Fitting a minibinder to a KfrB domain

The site on this KfrB domain-containing protein from Pseudomonadota mixes greasy strand residues with charged side chains and proline-bearing loops. A binder has to cover nonpolar surface while leaving nearby polar groups either hydrated or paired with a partner. All the structures and binding outcomes here come from computation, and none has been measured.

Target sequence: MRQHDNSQRSPSPTLAANGVPQSPLRQNAAEGHQLLVILNESRLVDTKTGGEWVSRHVGQRGGLPKGIYDLTGAARPALNATSQAYAGNVLHVSPSHVFQLTADQRGKATVVKHDRALFRHAGQDRTPAVGSQVAVVYERGQGRVQDQQHDRSR

Starting minibinder, 66 residues long: LPDFEGLSREEATEVFERLLDRIFEKYGDSFPYEVAVYYLERAQLALDNPAAMQAVAEELDRAYGQ

In silico complex, binder last:
Amino acid sequence: MRQHDNSQRSPSPTLAANGVPQSPLRQNAAEGHQLLVILNESRLVDTKTGGEWVSRHVGQRGGLPKGIYDLTGAARPALNATSQAYAGNVLHVSPSHVFQLTADQRGKATVVKHDRALFRHAGQDRTPAVGSQVAVVYERGQGRVQDQQHDRSR
Amino acid sequence: LPDFEGLSREEATEVFERLLDRIFEKYGDSFPYEVAVYYLERAQLALDNPAAMQAVAEELDRAYGQ
């Protein structure tokens, strides 16, 4: 059954029918908070709308690791460092940001959001595809994409 | 269901994902999205706590796994 065949404007119902237990993140989130859900070969964006969470399918998993990624709470690049590099796969692209899955020094996965304007080059929009590997370097708060000029087919 | 004690974060994640994969294979579209999301969120919150992770996985397995 399924009750998310209410496909239209209604919020989704629940595990025991209706008192969906939700994580504290979902319960406490502000209106408009967005989470990326990669599950069941799909990528969905769940948005808190009118006090409820509404899911929108945004694409196929594309080999990205399953999980729930906080888009609204994604880290901003460290702009106060002399130099900081970020490497990893693109998880999601919004009108304003490119969200990248990267690892901290302990190998723990983290999501960093880069201003989408960073990917304009010579007036051309070079926004990377979801799933592609990118490297971005910030020097004195100025970011640039390290284009390795390598074949993306691999 | 294996024991989560002693697993790295990566290993625990793989075990949990395989449980979810098995449930999706068994139920297909009958396994509700919101249920899957709820358990995945709980597992992610429990990554550094093997006893909590074990409890989440056992609860999910009991309800849908077998």
């Amino acid at each position: 059954m399924r009750q998310h065949d209410n496909s239209q404007r209604s919020p989704s119902p629940t595990l025991a029918a209706n008192g969906v237990p939700q994580s504290p993140l979902r319960q406490n989130a502000a209106e408009g908070h967005q989470l990326l859900v990669i599950l069941n070969e799909s990528r969905l964006v769940d948005t808190k709308t009118g006090g409820e969470w509404v899911s929108r399918h945004v694409g196929q998993r594309g080999g990205l690791p399953k999980g729930i990624y906080d888009l609204t709470g994604a880290a901003r690049p460290a702009l106060n460092a002399t130099s900081q590099a970020y490497a990893g796969n693109v998880l999601h692209v919004s009108p304003s940001h490119v969200f990248q899955l990267t690892a901290d020094q302990r190998g723990k996965a983290t999501v960093v959001k880069h201003d989408r304007a960073l990917f304009r080059h010579a007036g051309q929009d070079r926004t990377p595809a979801v799933g592609s590997q990118v490297a971005v370097v910030y020097e004195r708060g100025q970011g640039r994409v390290q284009d390795q000029q390598h074949d993306r087919s691999r | 269901l294996p024991d989560f004690e002693g697993l790295s974060r990566e290993e625990a994640t793989e075990v949990f994902e395989r449980l979810l994969d098995r449930i999706f294979e068994k139920y297909g579209d009958s396994f509700p999205y919101e249920v899957a999301v709820y358990y995945l969120e709980r597992a992610q919150l429990a990554l550094d706590n093997p006893a909590a992770m074990q409890a989440v996985a056992e609860e999910l397995d009991r309800a849908y796994g077998q």

At the start, the binder's first helix lays Phe24 against target Leu39 and Asn40, and pairs Asp21 with target Lys66. Its second helix sets Tyr33 on the target's strands, Tyr38 along a loop, and Leu40, Glu41 and Gln44 around target Ile68. Each variant is built on the best design so far and compared with it, and only improvements carry forward.

Within the binder, changing Tyr39 to Phe increases predicted affinity for the target. The change removes a hydroxyl from the second helix, but neither ring keeps steady contact with the target. The benefit may be indirect: the binder shifts, bringing its Tyr38 against target Val20 and its Leu40 against target Leu39. Phe39 is kept.

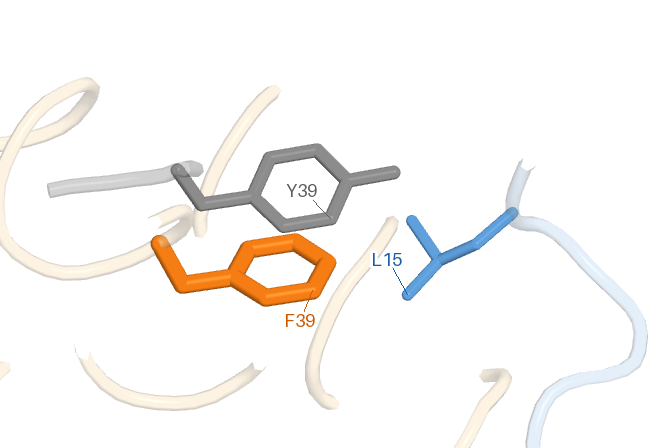
Binder Tyr39 to Phe with target Leu15, showing the old side chain in gray, the new one in orange and the target in blue. In every panel, a dashed line is a polar contact in that particular model; the text goes by what most predictions agree on, which may be fewer bonds.

Asp21 to Val with Ala36 to Glu in the binder is expected to lower affinity. Valine cannot keep the salt bridge to target Lys66, while Glu36 puts a charge beside the greasy target Leu39, which binder Phe24 no longer covers. Either change could be responsible.

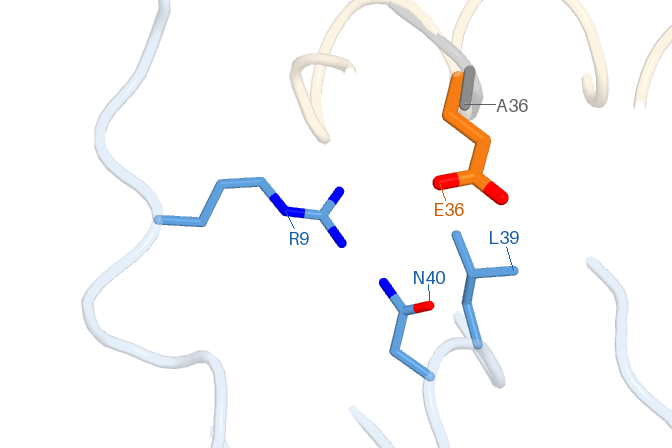
Binder Ala36 to Glu with target Arg9, Leu39 and Asn40, the old binder overlaid on the new pose.

Gln44 to Ile is likely a setback. The binder's glutamine rests against target Gly67 and Ile68 and hydrogen-bonds to the Ile68 backbone. Isoleucine retains only the nonpolar contact with Ile68, which suggests that a greasier side chain does not repay the lost bond.

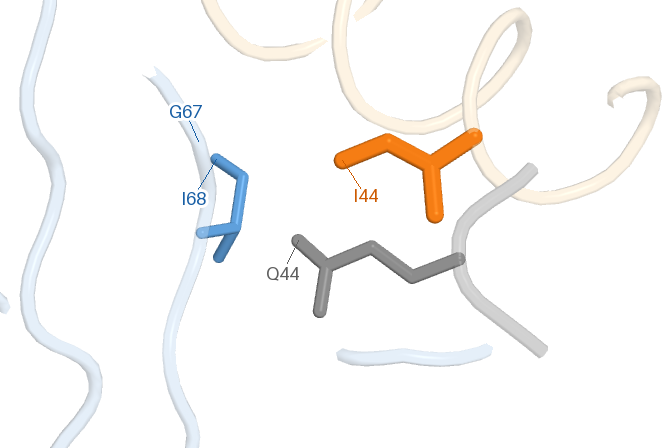
Binder Gln44 to Ile with target Gly67 and Ile68.

Here's the takeaway for Glu41 to Arg: predicted binding deteriorates sharply. The binder's glutamate hydrogen-bonds to target Ser23 and leans on Ile68, whereas the arginine variant cannot be placed reliably. A longer, positive side chain probably sits badly near target Arg26.

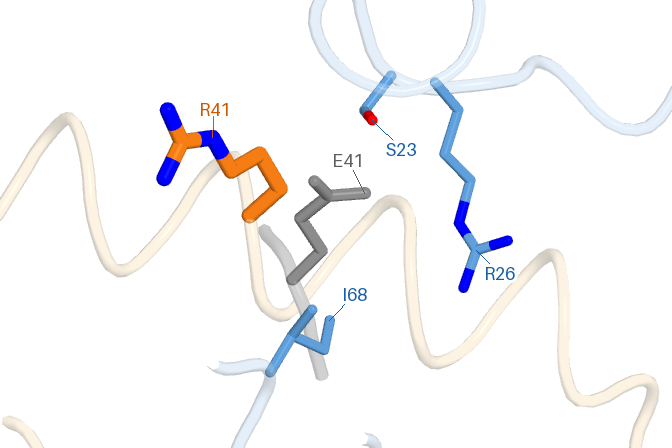
Binder Glu41 to Arg with target Ser23, Arg26 and Ile68.

For the Ala63 to Arg variant, computed affinity holds steady. This alanine in the binder's third helix has no lasting target contact, and arginine only grazes target Val20, apparently too lightly to matter. Ala63 stays.

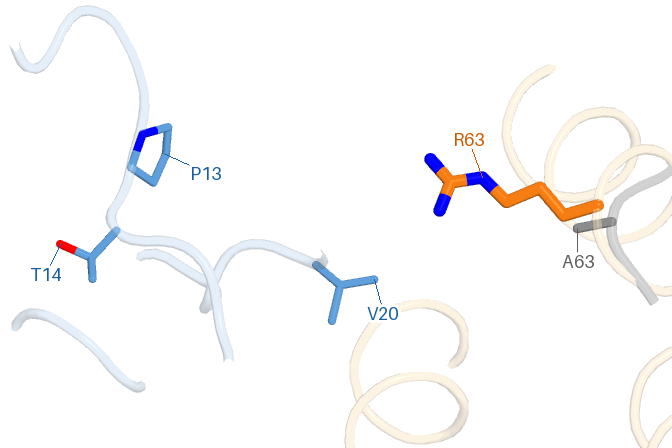
Binder Ala63 to Arg with target Pro13, Thr14 and Val20.

If Leu20 to Met, Phe39 to Leu and Ala63 to Leu are introduced together, the predicted verdict is severe impairment. No dependable binding arrangement emerges. Of the three binder residues replaced, only Leu20 even brushes the target, at Leu39, so the contacts do not explain the loss. The binder's own helix packing may be disturbed.

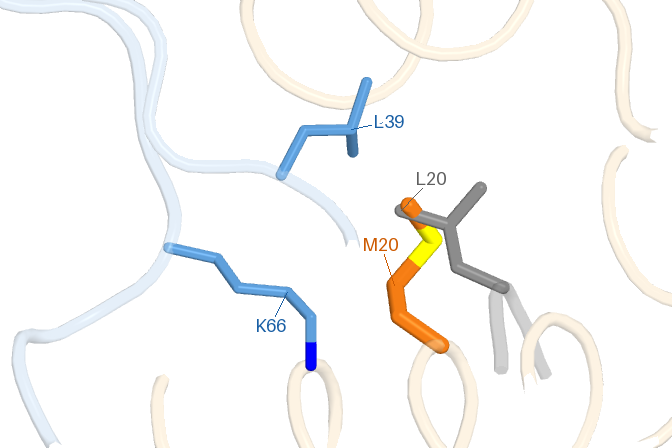
Binder Leu20 to Met with target Leu39 and Lys66.

Within the binder, changing Glu34 to Leu and Val35 to Ala decreases modelled affinity. Both original residues skim target Val20 from the second helix. Afterward the binder shifts, and Ala35 keeps that light touch while Leu34 loses it. Such small differences leave the cause unclear.

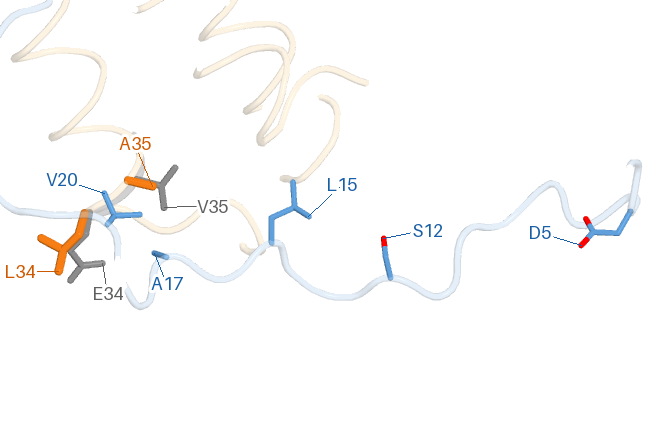
Binder Glu34 to Leu and Val35 to Ala with target Leu15, Ala17 and Val20.

Asp21 to Ser with Tyr38 to Trp is expected to weaken binding. Serine reduces the salt bridge with target Lys66 to a hydrogen bond, while the larger tryptophan adds target Gln22 to the ring's contacts with Val20 and Pro21. The lost charge pair is a plausible cost, though the bulkier ring could also be at fault.

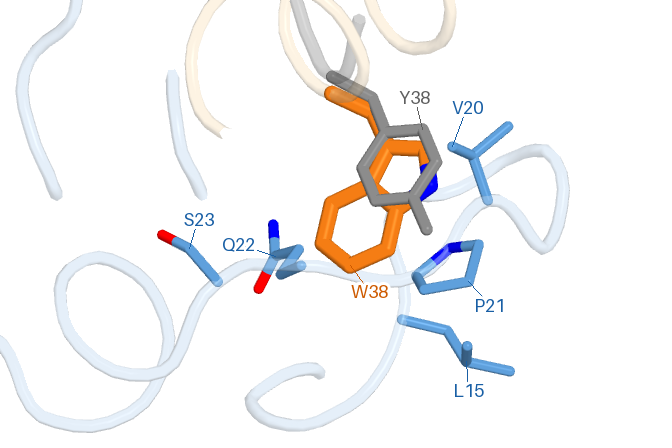
Binder Tyr38 to Trp with target Val20, Pro21, Gln22 and Ser23.

Phe24 to Tyr is likely a wash. Either ring lies against target Leu39 and Asn40, and the added hydroxyl finds no new partner on the target. The binder keeps Phe24.

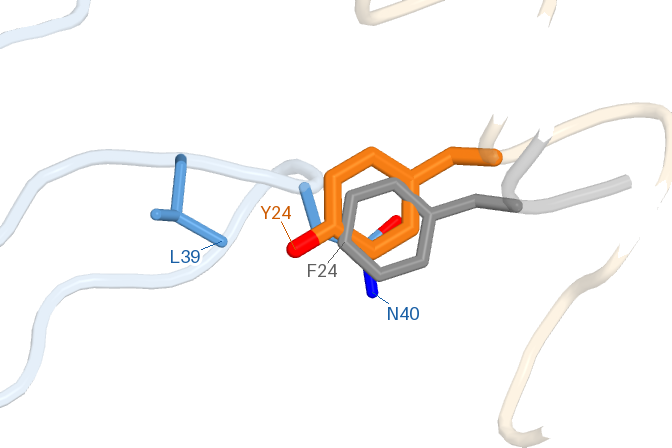
Binder Phe24 to Tyr with target Leu39 and Asn40.

The takeaway for Tyr33 to Leu, Glu59 to Ser and Arg62 to Lys is that predicted binding deteriorates. Binder Tyr33 covers target Val37 and Leu44 and hydrogen-bonds to Asp46, and leucine trades all of that for contact with target Leu39. The two third-helix positions have no steady target contact before or after, so the tyrosine is the likeliest explanation, though it is not tested alone.

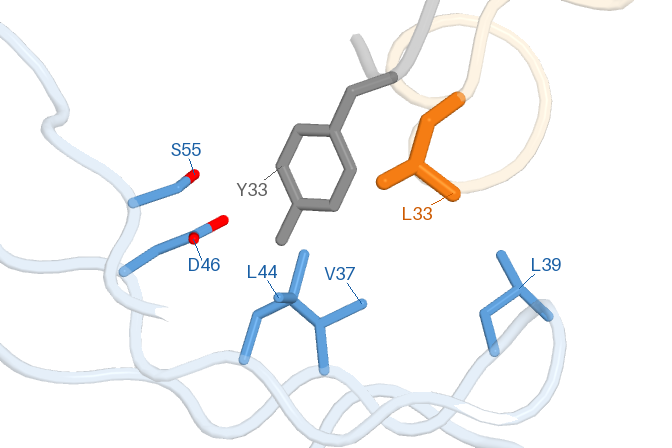
Binder Tyr33 to Leu with target Val37, Leu39, Leu44 and Asp46.

If Tyr38 to Trp, Leu40 to Asn and Tyr64 to Met are introduced, the computed verdict is a large impairment. The binder no longer settles convincingly on the target. Its Leu40 normally covers target Leu39, Gly67 and Ile68, a largely nonpolar patch that probably suits asparagine poorly. The larger ring beside target Val20 and Pro21 may contribute, as may replacing Tyr64, which has no steady target contact.

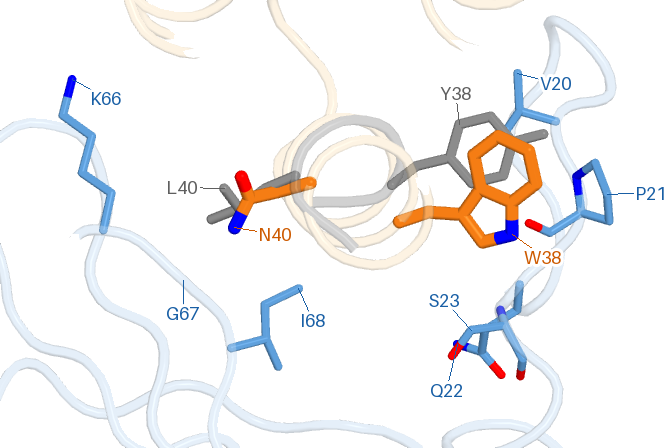
Binder Leu40 to Asn and Tyr38 to Trp with target Val20, Pro21, Gly67 and Ile68.

Within the binder's first two helices, Phe24 to Leu with Glu41 to Asp is predicted to impair binding. Leucine holds on to target Leu39 but loses Asn40. Aspartate forms a salt bridge with target Arg26 but gives up the hydrogen bond to Ser23. Both replacements are smaller, so lost reach at either position may be the problem.

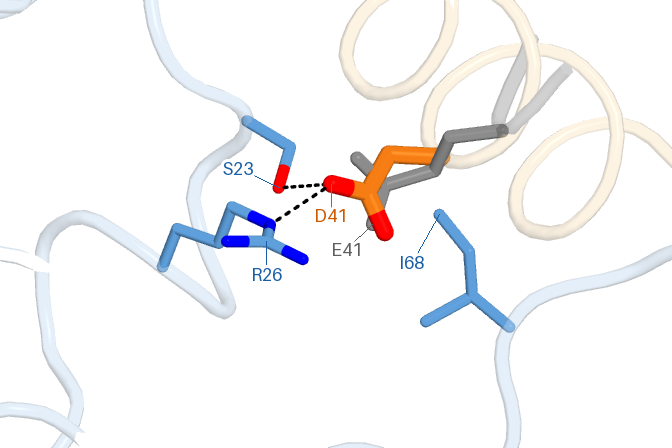
Binder Glu41 to Asp with target Ser23, Arg26 and Ile68.

Changing the binder's Glu5 to Ala, Leu40 to Met and Ala63 to Leu increases its predicted affinity. The binder shifts, and the flexible, nonpolar methionine stays on target Gly67 and Ile68 while leaving Leu39. Binder positions 5, in a loop, and 63 have no steady target contact either way. The contacts do not explain the gain, and all three changes carry forward.

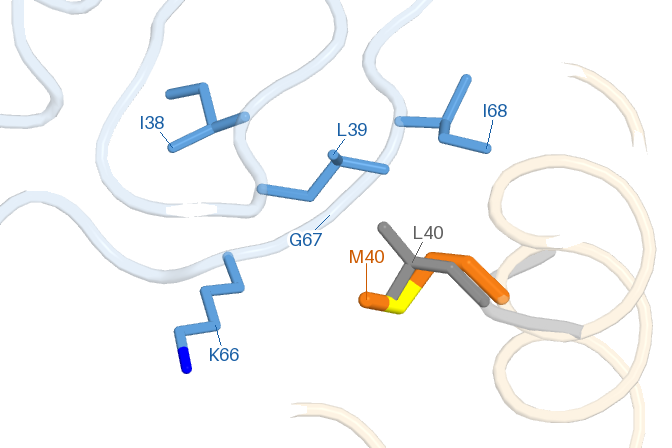
Binder Leu40 to Met with target Leu39, Gly67 and Ile68.

Tyr33 to Arg with Glu34 to Gln in the binder is expected to lower affinity greatly. Arginine keeps contact with target Leu44, forms a salt bridge with Asp46 and hydrogen-bonds to Ser55, but loses Val37. Binder Gln34 settles against target Val20. The new polar bonds probably cannot replace a flat ring on greasy strands, although the two changes are not separated.

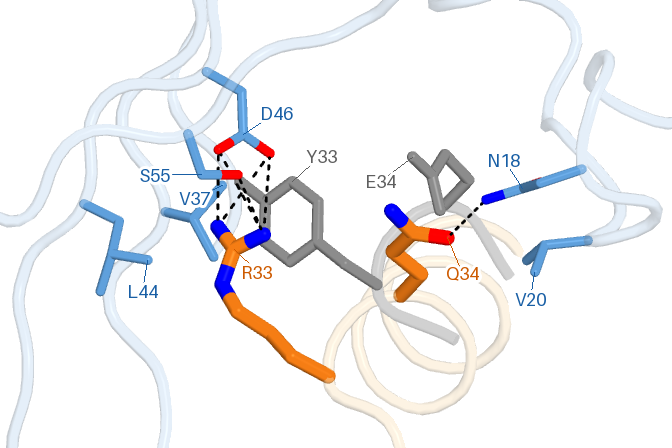
Binder Tyr33 to Arg and Glu34 to Gln with target Val20, Val37, Leu44, Asp46 and Ser55.

Tyr38 to Arg is likely a step backward. Like the binder's tyrosine, arginine lies along target Val20 and Pro21, and it also reaches Gln22 and hydrogen-bonds to the Val20 backbone. The extra contacts bring no net benefit, perhaps because tyrosine's ring fits proline well and a charge is costly to pull out of water.

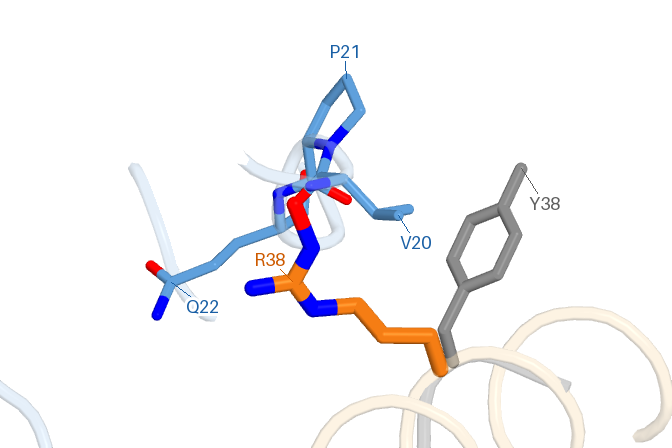
Binder Tyr38 to Arg with target Val20, Pro21 and Gln22.

Here's the takeaway for Glu17 to Lys: modelled binding holds steady. Both side chains reach from the binder's first helix to target Lys66, and lysine adds a hydrogen bond to its backbone. Binder Met40 gains target Leu39, but contacts with target Asn40 and Gly67 disappear, possibly cancelling the gains. This variant is set aside.

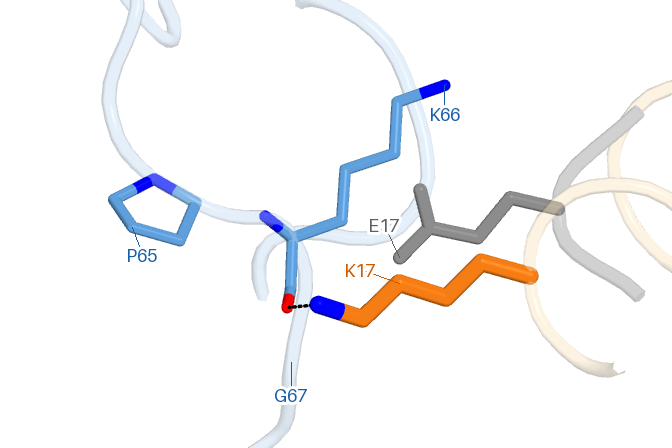
Binder Glu17 to Lys with target Pro65, Lys66 and Gly67.

For the variant combining Ala12 to Arg with Glu17 to Lys, predicted affinity improves. Lys17 makes the same backbone bond, while binder Tyr38 now reaches target Ser23 and binder Asp48 forms a salt bridge with target Lys108. Since Lys17 alone is neutral, Arg12 appears to make the difference, at least in this pairing. It sits in the first helix without steady target contact, so its effect is presumably indirect. Both changes are kept.

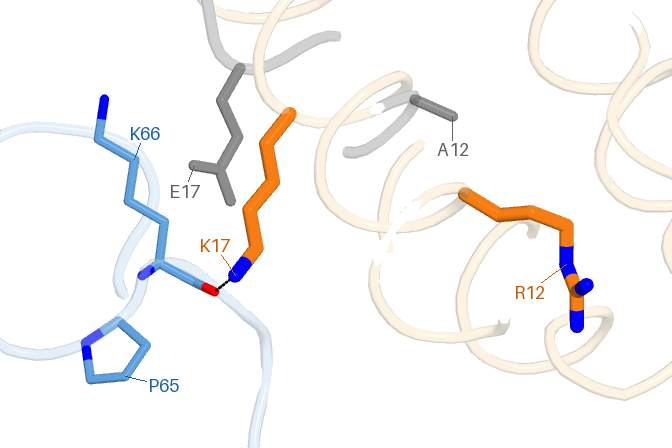
Binder Glu17 to Lys and Ala12 to Arg with target Pro65 and Lys66.

If Glu41 to Thr is introduced, the expected verdict is severe impairment. In the best design so far, Glu41 hydrogen-bonds to target Ser23, pairs with Arg26 and touches Ile68. With threonine, the binder has no trustworthy placement. That short, neutral side chain probably lacks both the reach and the charge for this spot.

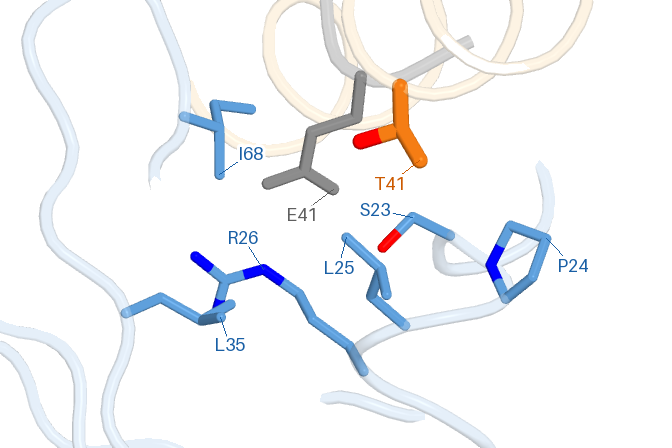
Binder Glu41 to Thr with target Ser23, Arg26 and Ile68.

Within the binder, changing Glu34 to Thr and Tyr38 to Arg sharply decreases predicted affinity. Threonine loses target Val20, and arginine bonds to the Val20 backbone but leaves Pro21 and Ser23. Binder Phe24 and Met40 also come away from target Leu39. Arg38 is unfavorable alone in an earlier variant, so it probably shares the blame.

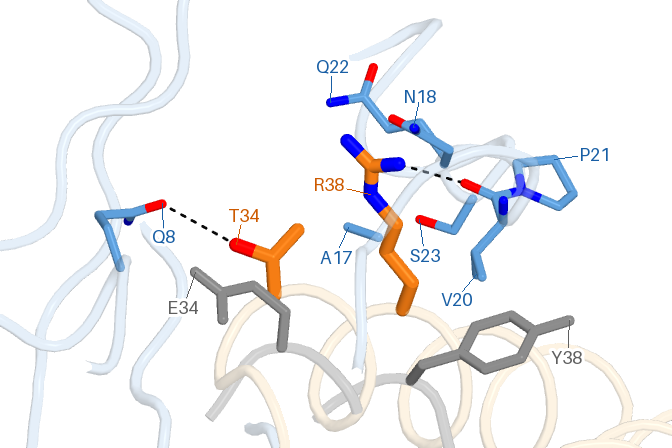
Binder Tyr38 to Arg and Glu34 to Thr with target Val20, Pro21, Gln22 and Ser23.

The best design overall carries Glu5 to Ala, Ala12 to Arg, Glu17 to Lys, Tyr39 to Phe, Leu40 to Met and Ala63 to Leu. It is predicted to bind far better than the start, with a confidently modelled interface.

Final sequence: LPDFAGLSREERTEVFKRLLDRIFEKYGDSFPYEVAVYFMERAQLALDNPAAMQAVAEELDRLYGQ

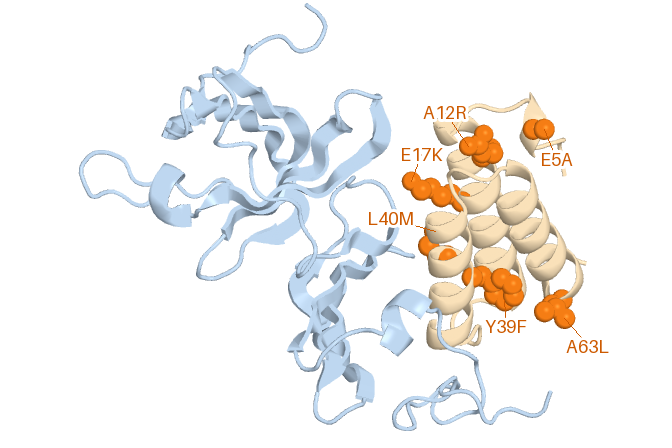
The final complex, with the target pale blue, the binder pale orange and side chains that differ from the start as orange spheres.

The predictions favor a binder whose second helix carries the interface. That means tyrosine at 33 to cover target Val37 and Leu44 and bond to Asp46, and tyrosine at 38 along the target's Pro21 loop. Around target Ile68, they favor a nonpolar leucine or methionine at 40, glutamate at 41 to reach target Ser23 and Arg26, and glutamine at 44 to bond to the backbone. In the first helix, they lean toward an aromatic ring at 24 and aspartate at 21 opposite target Lys66. Binder Phe39, and Arg12 alongside Lys17, seem to help indirectly. They argue against arginine or threonine at 41, isoleucine at 44 and, less certainly, a polar residue at 40. They also disfavor variants that trade either interface tyrosine for arginine, even when new polar bonds form.